# A helical minibinder against translation initiation factor 1A

The starting design is a 92-residue minibinder that lays two helices against translation initiation factor 1A from Nitrosarchaeum koreense MY1. All structures and outcomes described here are computed predictions, and none has been measured in the laboratory.

Target sequence: MPEEGEMFGRVLKMLGGENVMVKCTDGVTRRGRIRGKLKRRVWIRDNDIVIIAPWDFNEAERGDIVWRFTLPQVEWLKDNNHIAKDF

Starting design: SRLAAHRRWLRRNRGQIKDIFRGIYEFNKENLKKGKISVEEAKESLDQMTSFMDWVYDVLAGDDDDDEEDADFMQSLSDDIDYLELAIKRAQ

Structure prediction before any mutation:
């Protein structure tokens, strides 16, 4: 069981600008900031699965979005037990 | 600091991140051969891997150049980027 936050989450809604609400695999909803370099490369939309890296050591309620998975990649994650199949 | 938190997070997750990179590379290579994904879809994966690697470099390119596990980690990610780049080139 991770003590410092989860790696994965689902985008619940866009907050405007570079910010999104993310429900992470630990059940905690966090505010993610989309990194500028990532924003230039991909569109992030509601229901996307992402990687969020926390802003501090204490399981912060905020973090940076560093990856957005495509639907086939999400299936790969589930097939390889990186996230639950019903996530 | 945020940089310090990101560094700790990366180091904690080196193994899983390596697995994901290798998996993404192998998935794209296999499905390019089978015609199940387009070159454009594979290029999106390559772009994200490159962007992620840039971030990893920014976070880990600090004063601890002697960390062998960081070096092995970064080499593994770099290799998978190179392998995917080659797979895409061969599919074109």
């Amino acid at each position: 069981m991770p003590e410092e936050g989860e790696m994965f989450g689902r985008v619940l809604k866009m907050l405007g600008g570079e910010n999104v609400m993310v429900k992470c695999t630990d059940g905690v909803t966090r505010r993610g900031r989309i990194r500028g370099k990532l924003k230039r490369r991909v569109w992030i939309r509601d229901n996307d699965i992402v990687i969020i890296a926390p802003w501090d050591f204490n399981e912060a309620e905020r973090g940076d979005i560093v990856w957005r998975f495509t639907l086939p990649q999400v299936e790969w994650l589930k097939d390889n037990n990186h996230i639950a199949k019903d996530f | 600091s945020r940089l310090a938190a990101h560094r700790r997070w990366l180091r904690r997750n080196r193994g899983q991140i390596k697995d994901i990179f290798r998996g993404i590379y192998e998935f794209n290579k296999e499905n390019l051969k089978k015609g199940k994904i387009s070159v454009e879809e594979a290029k999106e994966s390559l772009d994200q891997m490159t962007s992620f690697m840039d971030w990893v470099y920014d976070v880990l390119a600090g004063d601890d150049d002697d960390d062998e596990e960081d070096a092995d980690f970064m080499q593994s990610l770099s290799d998978d980027i190179d392998y995917l780049e080659l797979a895409i080139k061969r599919a074109q």

Binder helix 1 runs from the target loop carrying Trp55, Asp56 and Phe57, past target Met7 and Phe8, to the target helix that includes Pro72 and Gln73. Binder helix 2 covers the target's strand residues Val66 and Trp67 and reaches its basic side chains Arg35 and Arg41. Each mutant is made from the current lead, the best design so far, and compared with it. At the outset, the current lead is the starting design.

## Contact faces of the two helices

The mutation p.Gln16Trp, in helix 1, reduces predicted binding. Binder Gln16 lies against target Met7, Phe8 and His82 and forms a hydrogen bond with the histidine. Tryptophan keeps Phe8 and reaches target Ile51, but gives up Met7 and His82. The added hydrophobic surface apparently does not repay the lost polar contact and packing.

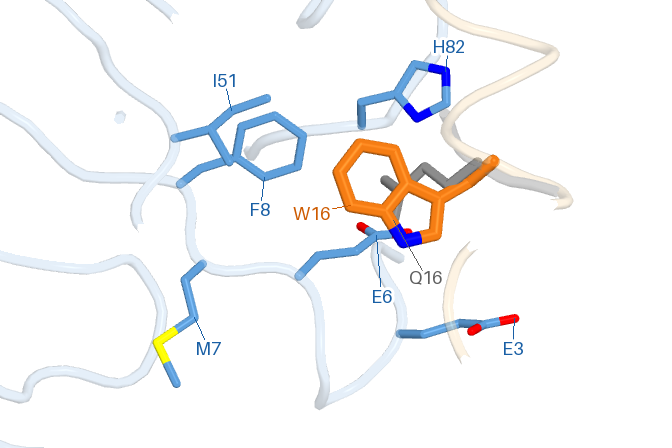
The site of p.Gln16Trp, with the old side chain in gray, the new one in orange and target residues, including Met7, Phe8, Ile51 and His82, in blue. Throughout, dashed lines are the polar contacts of just the one model drawn; the text counts only contacts that most of the models share.

With p.His6Phe, near the start of helix 1, predicted affinity falls. Binder His6 touches target Ala53 and Asp64 and hydrogen-bonds to the backbone of Pro54. Phenylalanine contacts all of these and target Trp55, but its ring has no nitrogen to make the hydrogen bond, which may explain the loss.

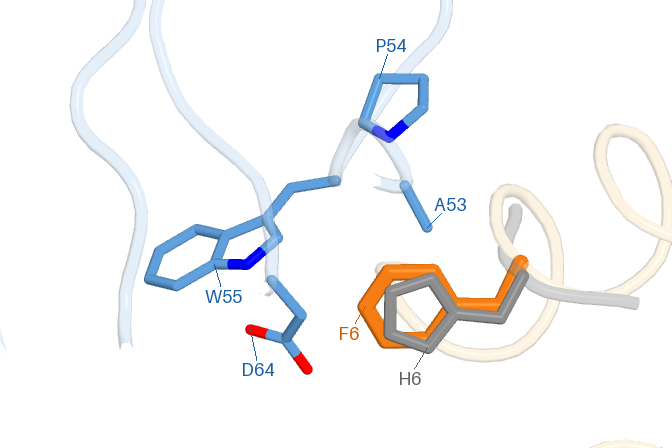
The mutation p.His6Phe beside target Ala53, Pro54, Trp55 and Asp64.

In helix 2, p.Phe52Tyr lowers predicted affinity. Both rings rest on target Val66 and Trp67, so the contacts do not explain the difference. One possibility is that the added hydroxyl is costly to remove from water beside this nonpolar patch.

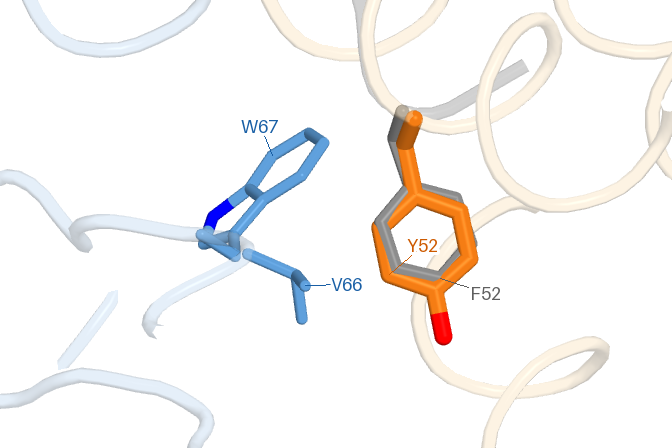
The mutation p.Phe52Tyr with target Val66 and Trp67.

Back in helix 1, p.Trp9Tyr greatly reduces predicted binding. Binder Trp9 spans a hydrophobic surface made of target Met7, Ile51, Ala53 and Pro54. The mutant cannot be placed reliably on the target, so its contacts are unknown, although a ring tipped with a hydroxyl may be a poor match for these side chains.

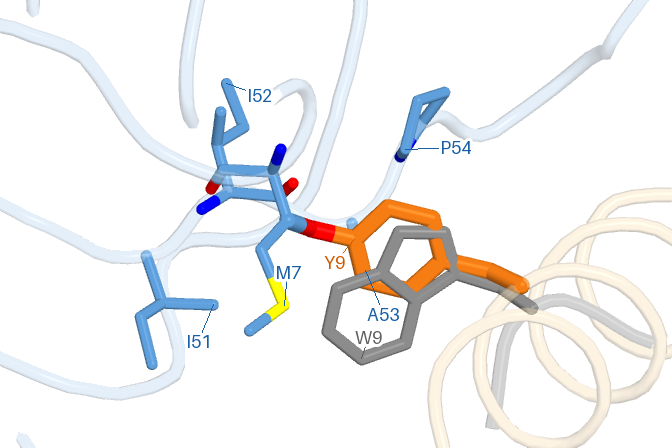
The site of p.Trp9Tyr among target Met7, Ile51, Ile52, Ala53 and Pro54.

One helical turn away, p.Ala5Tyr makes predicted affinity fall. The methyl group of binder Ala5 sits against target Asp56 and Phe57. No dependable binding arrangement emerges with tyrosine, and crowding of the target loop by the larger side chain is only a plausible explanation.

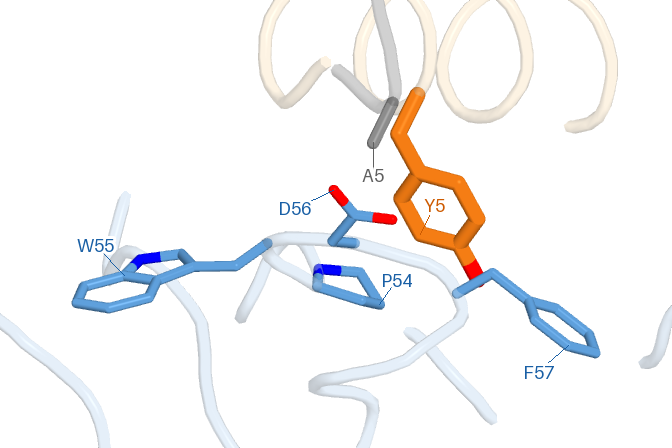
The mutation p.Ala5Tyr next to target Pro54, Trp55, Asp56 and Phe57.

For p.Gln48Phe, in helix 2, predicted binding is sharply reduced. Binder Gln48 fits among target Leu38, Val42 and Trp67 while hydrogen-bonding to the backbone of Arg68. The mutant's position on the target is uncertain. Phenylalanine is bulkier and lacks the amide, so both the fit and the hydrogen bond may suffer.

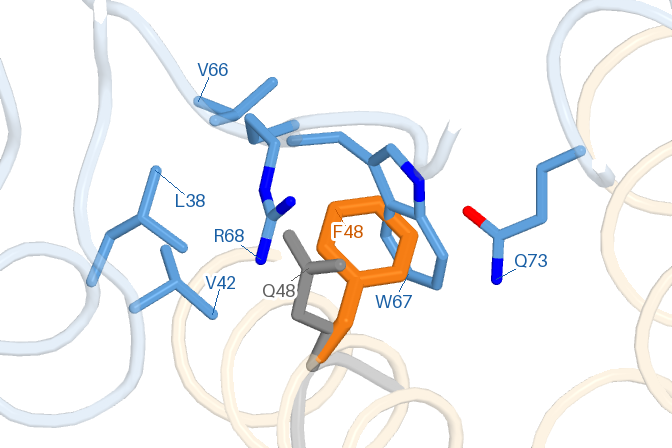
The p.Gln48Phe mutant laid onto the earlier design's pose, with target Leu38, Val42, Trp67 and Arg68.

## Helix 2 beside target Arg35

The binder mutation p.Trp55Leu leaves predicted binding essentially unchanged. The tryptophan covers target Arg35, Ala53 and Val66, whereas leucine only grazes Arg35 and Val66. Among other shifts, binder Ser51 leaves target Arg41 and gains a backbone hydrogen bond to Arg35. The large ring therefore seems dispensable, perhaps because other contacts compensate. The mutation is not kept.

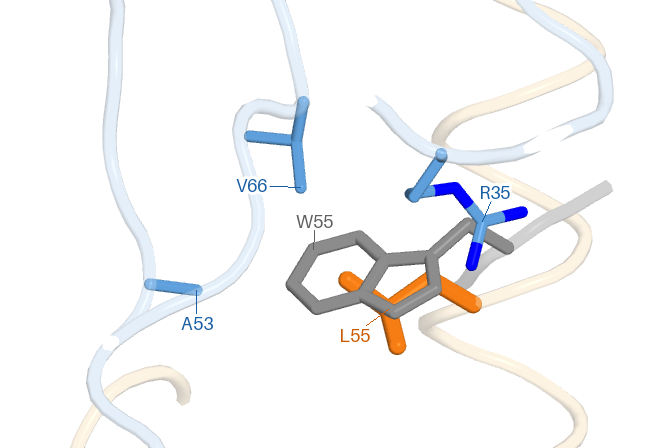
Binder p.Trp55Leu with target Arg35, Ala53 and Val66.

At the same position, p.Trp55Asp reduces predicted binding. Aspartate trades the ring's packing for a salt bridge with target Arg35, and binder Asp54 gains another with target Lys37. However, binder His6 loses its contacts with target Ala53, Pro54 and Asp64. Since leucine is tolerated, the likelier cause is the new charge or the disturbance at His6, rather than removal of the ring alone. The starting design remains the current lead.

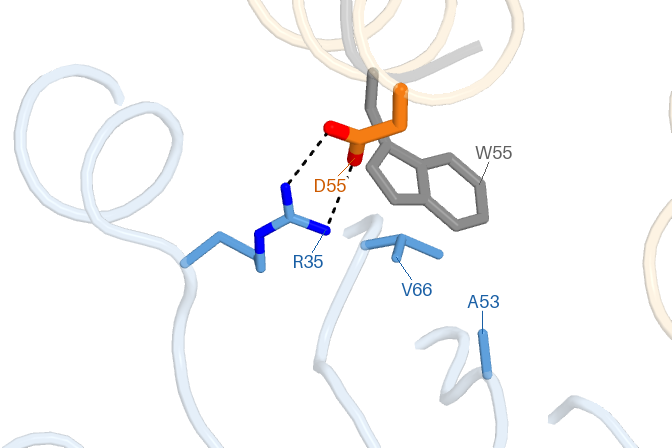
Binder p.Trp55Asp with target Arg35, Ala53 and Val66.

## Helix 1 along the target's strands

With p.Phe21Met, predicted affinity rises. Binder Phe21 makes only glancing contact with target Trp67, while methionine settles against it. Elsewhere, binder Ile20 gains target Phe69, binder Ile24 gains target Trp67, and binder His6 adds a hydrogen bond to the backbone of target Ala53. A flexible nonpolar chain may let the helix seat more closely than a rigid ring does. This mutant becomes the current lead, and Met21 is carried forward.

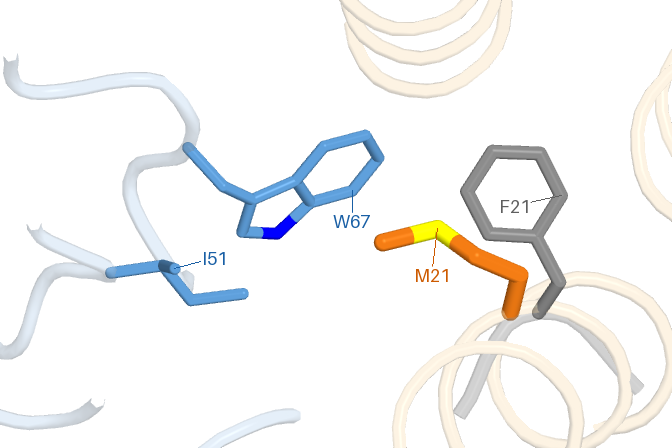
The mutation p.Phe21Met near target Ile51 and Trp67.

On this background, p.Trp9Phe leaves predicted affinity about the same. In the current lead, binder Trp9 hydrogen-bonds to the backbone of target Glu6 as well as covering Met7, Ile51, Ala53 and Pro54. Phenylalanine loses the bond but keeps the packing and adds target Ile52, while binder His6 exchanges its bonds to the target backbone for one to Asp64. Aromatic coverage thus appears to matter more than the indole's hydrogen bond. The current lead retains Trp9.

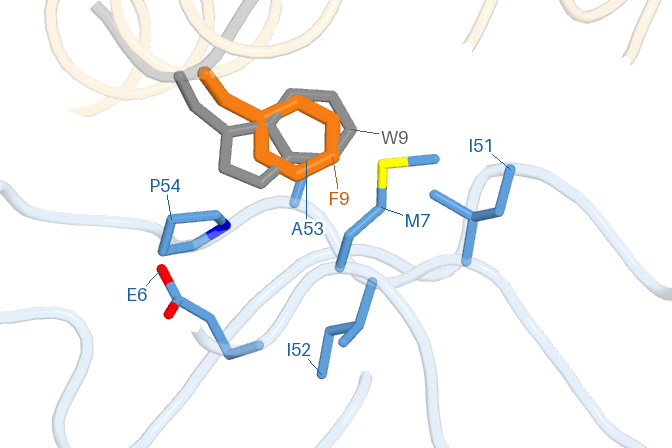
The site of p.Trp9Phe among target Glu6, Met7, Ile51, Ile52, Ala53 and Pro54.

After p.Asp19Glu, predicted binding is effectively unchanged. Binder Asp19 just brushes target Trp76 and His82. Glutamate, with the same charge and one more methylene, reaches far enough to lie against His82, while binder Ser51 loses its backbone hydrogen bond to target Arg35. These changes may be minor or may cancel, and the mutation is not adopted.

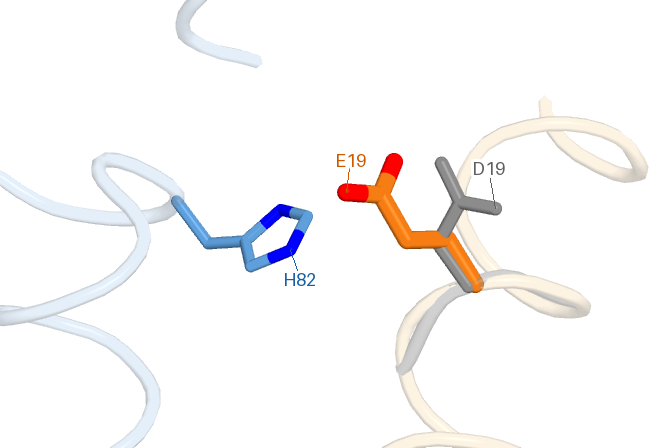
The mutation p.Asp19Glu beside target His82.

When p.Trp9Tyr is made alongside Met21, predicted affinity falls steeply. Tyrosine touches target Met7, Ala53 and Pro54, but loses Ile51 and the hydrogen bond to Glu6. Binder His6 also loses its bond to target Ala53. Because phenylalanine is tolerated and differs only by the hydroxyl, that group is the probable cause, perhaps by keeping the ring from seating fully.

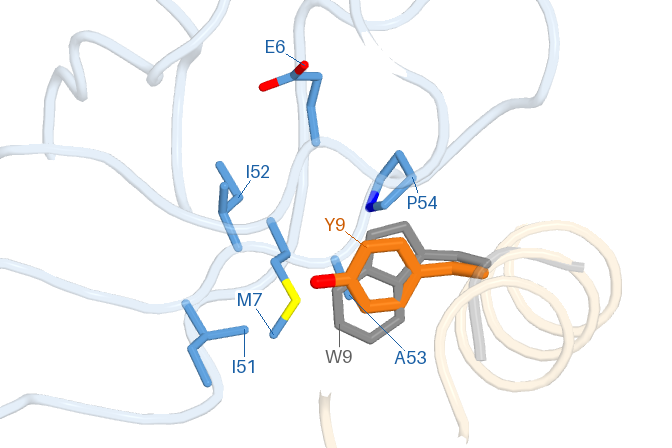
The mutation p.Trp9Tyr with target Glu6, Met7, Ile51, Ala53 and Pro54.

The mutation p.Met21Arg strongly reduces predicted binding. Like methionine, arginine lies against target Trp67. In helix 2, binder Ser51 loses its hydrogen bonding to target Arg35, although binder Trp55 gains a bond to target Asp64. The direct contact does not explain the size of the loss, but partly burying a charge in place of a nonpolar chain could.

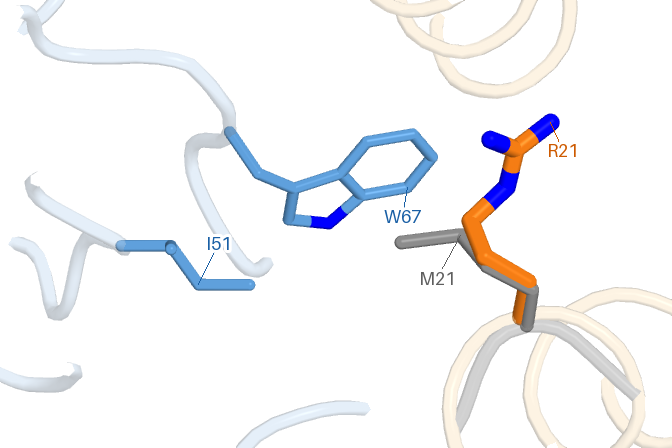
The mutation p.Met21Arg near target Ile51 and Trp67.

With p.Trp9Ile, predicted binding is reduced. Of the tryptophan's partners, isoleucine keeps only target Met7, and binder His6 loses its hydrogen bond to target Pro54. Hydrophobicity alone seems insufficient here, since a short, branched side chain does not cover the surface that tryptophan or phenylalanine spans.

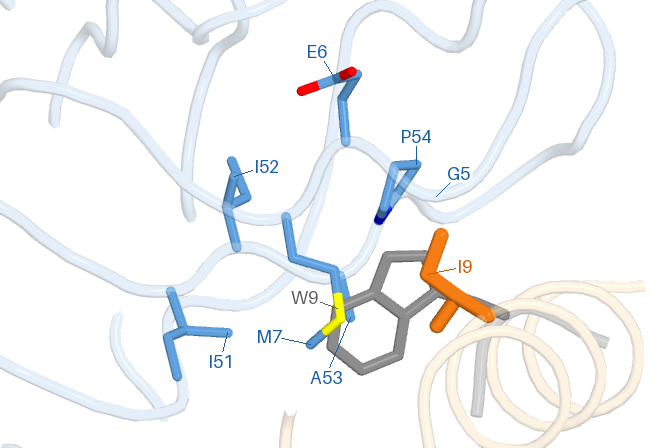
The site of p.Trp9Ile among target Glu6, Met7, Ile51, Ala53 and Pro54.

Farther along the helix, p.Ile20Met causes a large fall in predicted affinity. Binder Ile20 nestles among target Phe8, Phe69, Leu77 and His82. Methionine retains only Phe69 of these and picks up Ile51, and the hydrogen bond from binder Gln16 to target His82 disappears. This site appears to prefer isoleucine's compact, branched shape, even though methionine suits the neighboring position.

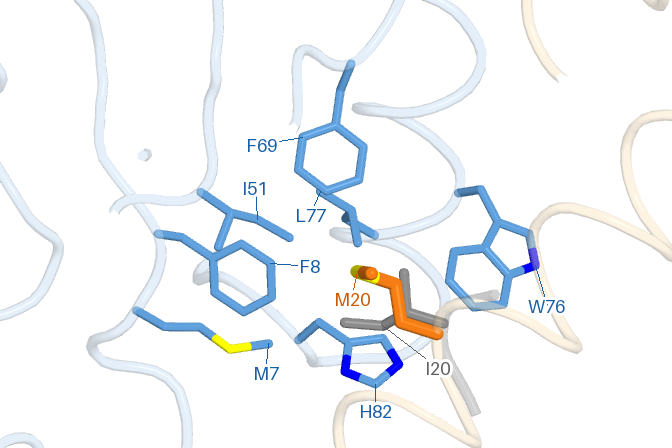
The mutation p.Ile20Met with target Phe8, Ile51, Phe69, Leu77 and His82.

## Around target Arg68 and the following helix

In helix 2, the charge reversal p.Glu44Lys greatly reduces predicted binding. Binder Glu44 forms a salt bridge with target Arg68 in the current lead, whereas lysine finds no lasting partner. Binder Ser51 also loses its backbone hydrogen bond to target Arg35. The likely cost is an attraction removed and a positive charge introduced near the target's Arg68.

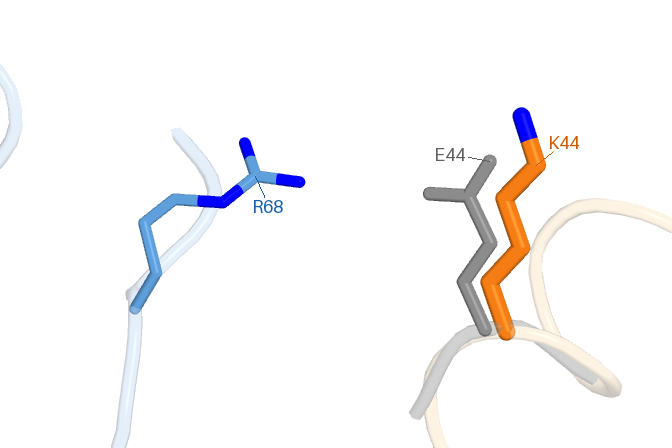
The mutation p.Glu44Lys beside target Arg68.

For p.Phe27Leu, in helix 1, predicted binding is improved. Binder Phe27 rests on target Pro72, and leucine keeps that contact while adding Gln73. The smaller aliphatic side chain probably fits the start of this target helix better than a flat ring. This mutant, carrying both Met21 and Leu27, becomes the current lead.

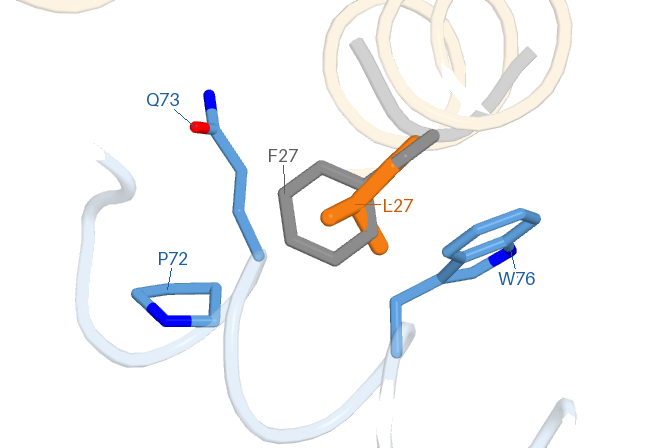
The mutation p.Phe27Leu with target Pro72, Gln73 and Trp76.

With p.Ile20Gly, predicted affinity falls sharply. In the current lead, binder Ile20 contacts target Phe8, Phe69, Trp76, Leu77 and His82. The mutant yields no trustworthy model of the complex. Glycine offers no side chain to this hydrophobic cluster and tends to destabilize helices, and either effect could contribute.

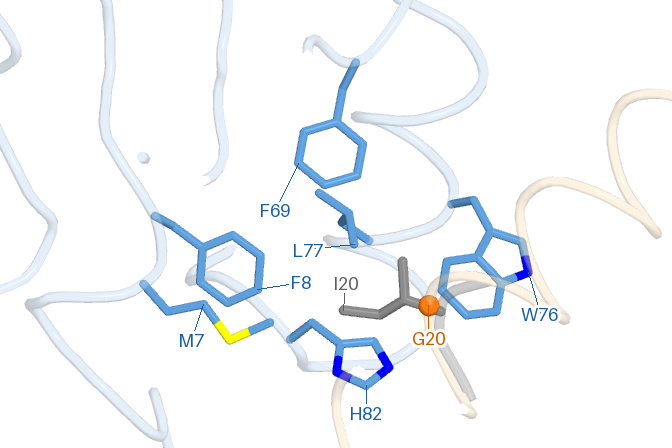
The p.Ile20Gly mutant laid onto the earlier design's pose, with target Phe8, Phe69, Trp76, Leu77 and His82.

## The whole interface

The best design overall carries p.Phe21Met and p.Phe27Leu, and its predicted binding is greatly improved over the start. Its interface is modelled with confidence.

Final design: SRLAAHRRWLRRNRGQIKDIMRGIYELNKENLKKGKISVEEAKESLDQMTSFMDWVYDVLAGDDDDDEEDADFMQSLSDDIDYLELAIKRAQ

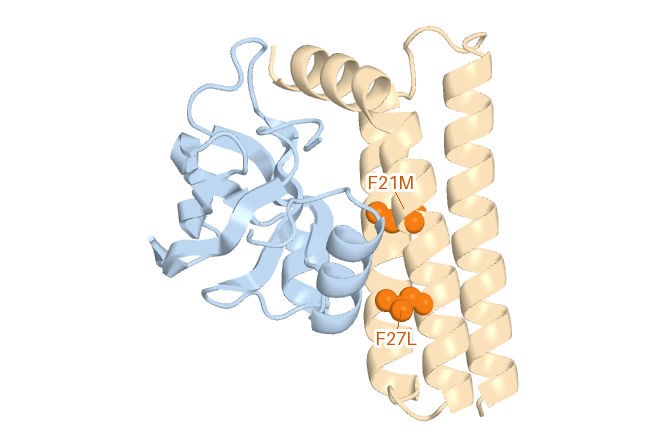
The final complex, with the target in pale blue, the binder in pale orange and the side chains that differ from the start as orange spheres.

The predictions favor a hydrophobic face on binder helix 1 with a particular shape at each position. Position 9 needs tryptophan or phenylalanine over target Met7, Ile51, Ala53 and Pro54, and position 20 favors isoleucine in the cluster around target Phe8 and Phe69. Methionine at 21 suits target Trp67, and leucine at 27 suits target Pro72 and Gln73. On helix 2, phenylalanine is preferred to tyrosine at 52, while position 55 accepts tryptophan or leucine.

Around this face, the predictions favor keeping binder His6 and Gln48 for hydrogen bonds to the target backbone, and binder Gln16 for target His82. They also favor glutamate over lysine at binder position 44, although its salt bridge to target Arg68 does not appear in the final model. The changes to avoid in the binder are large rings at 5, 16 and 48, phenylalanine at 6, tyrosine at 9 or 52, isoleucine at 9, methionine or glycine at 20, arginine at 21 and aspartate at 55. For predicted affinity, a side chain's fit and polarity appear to count for more than its bulk.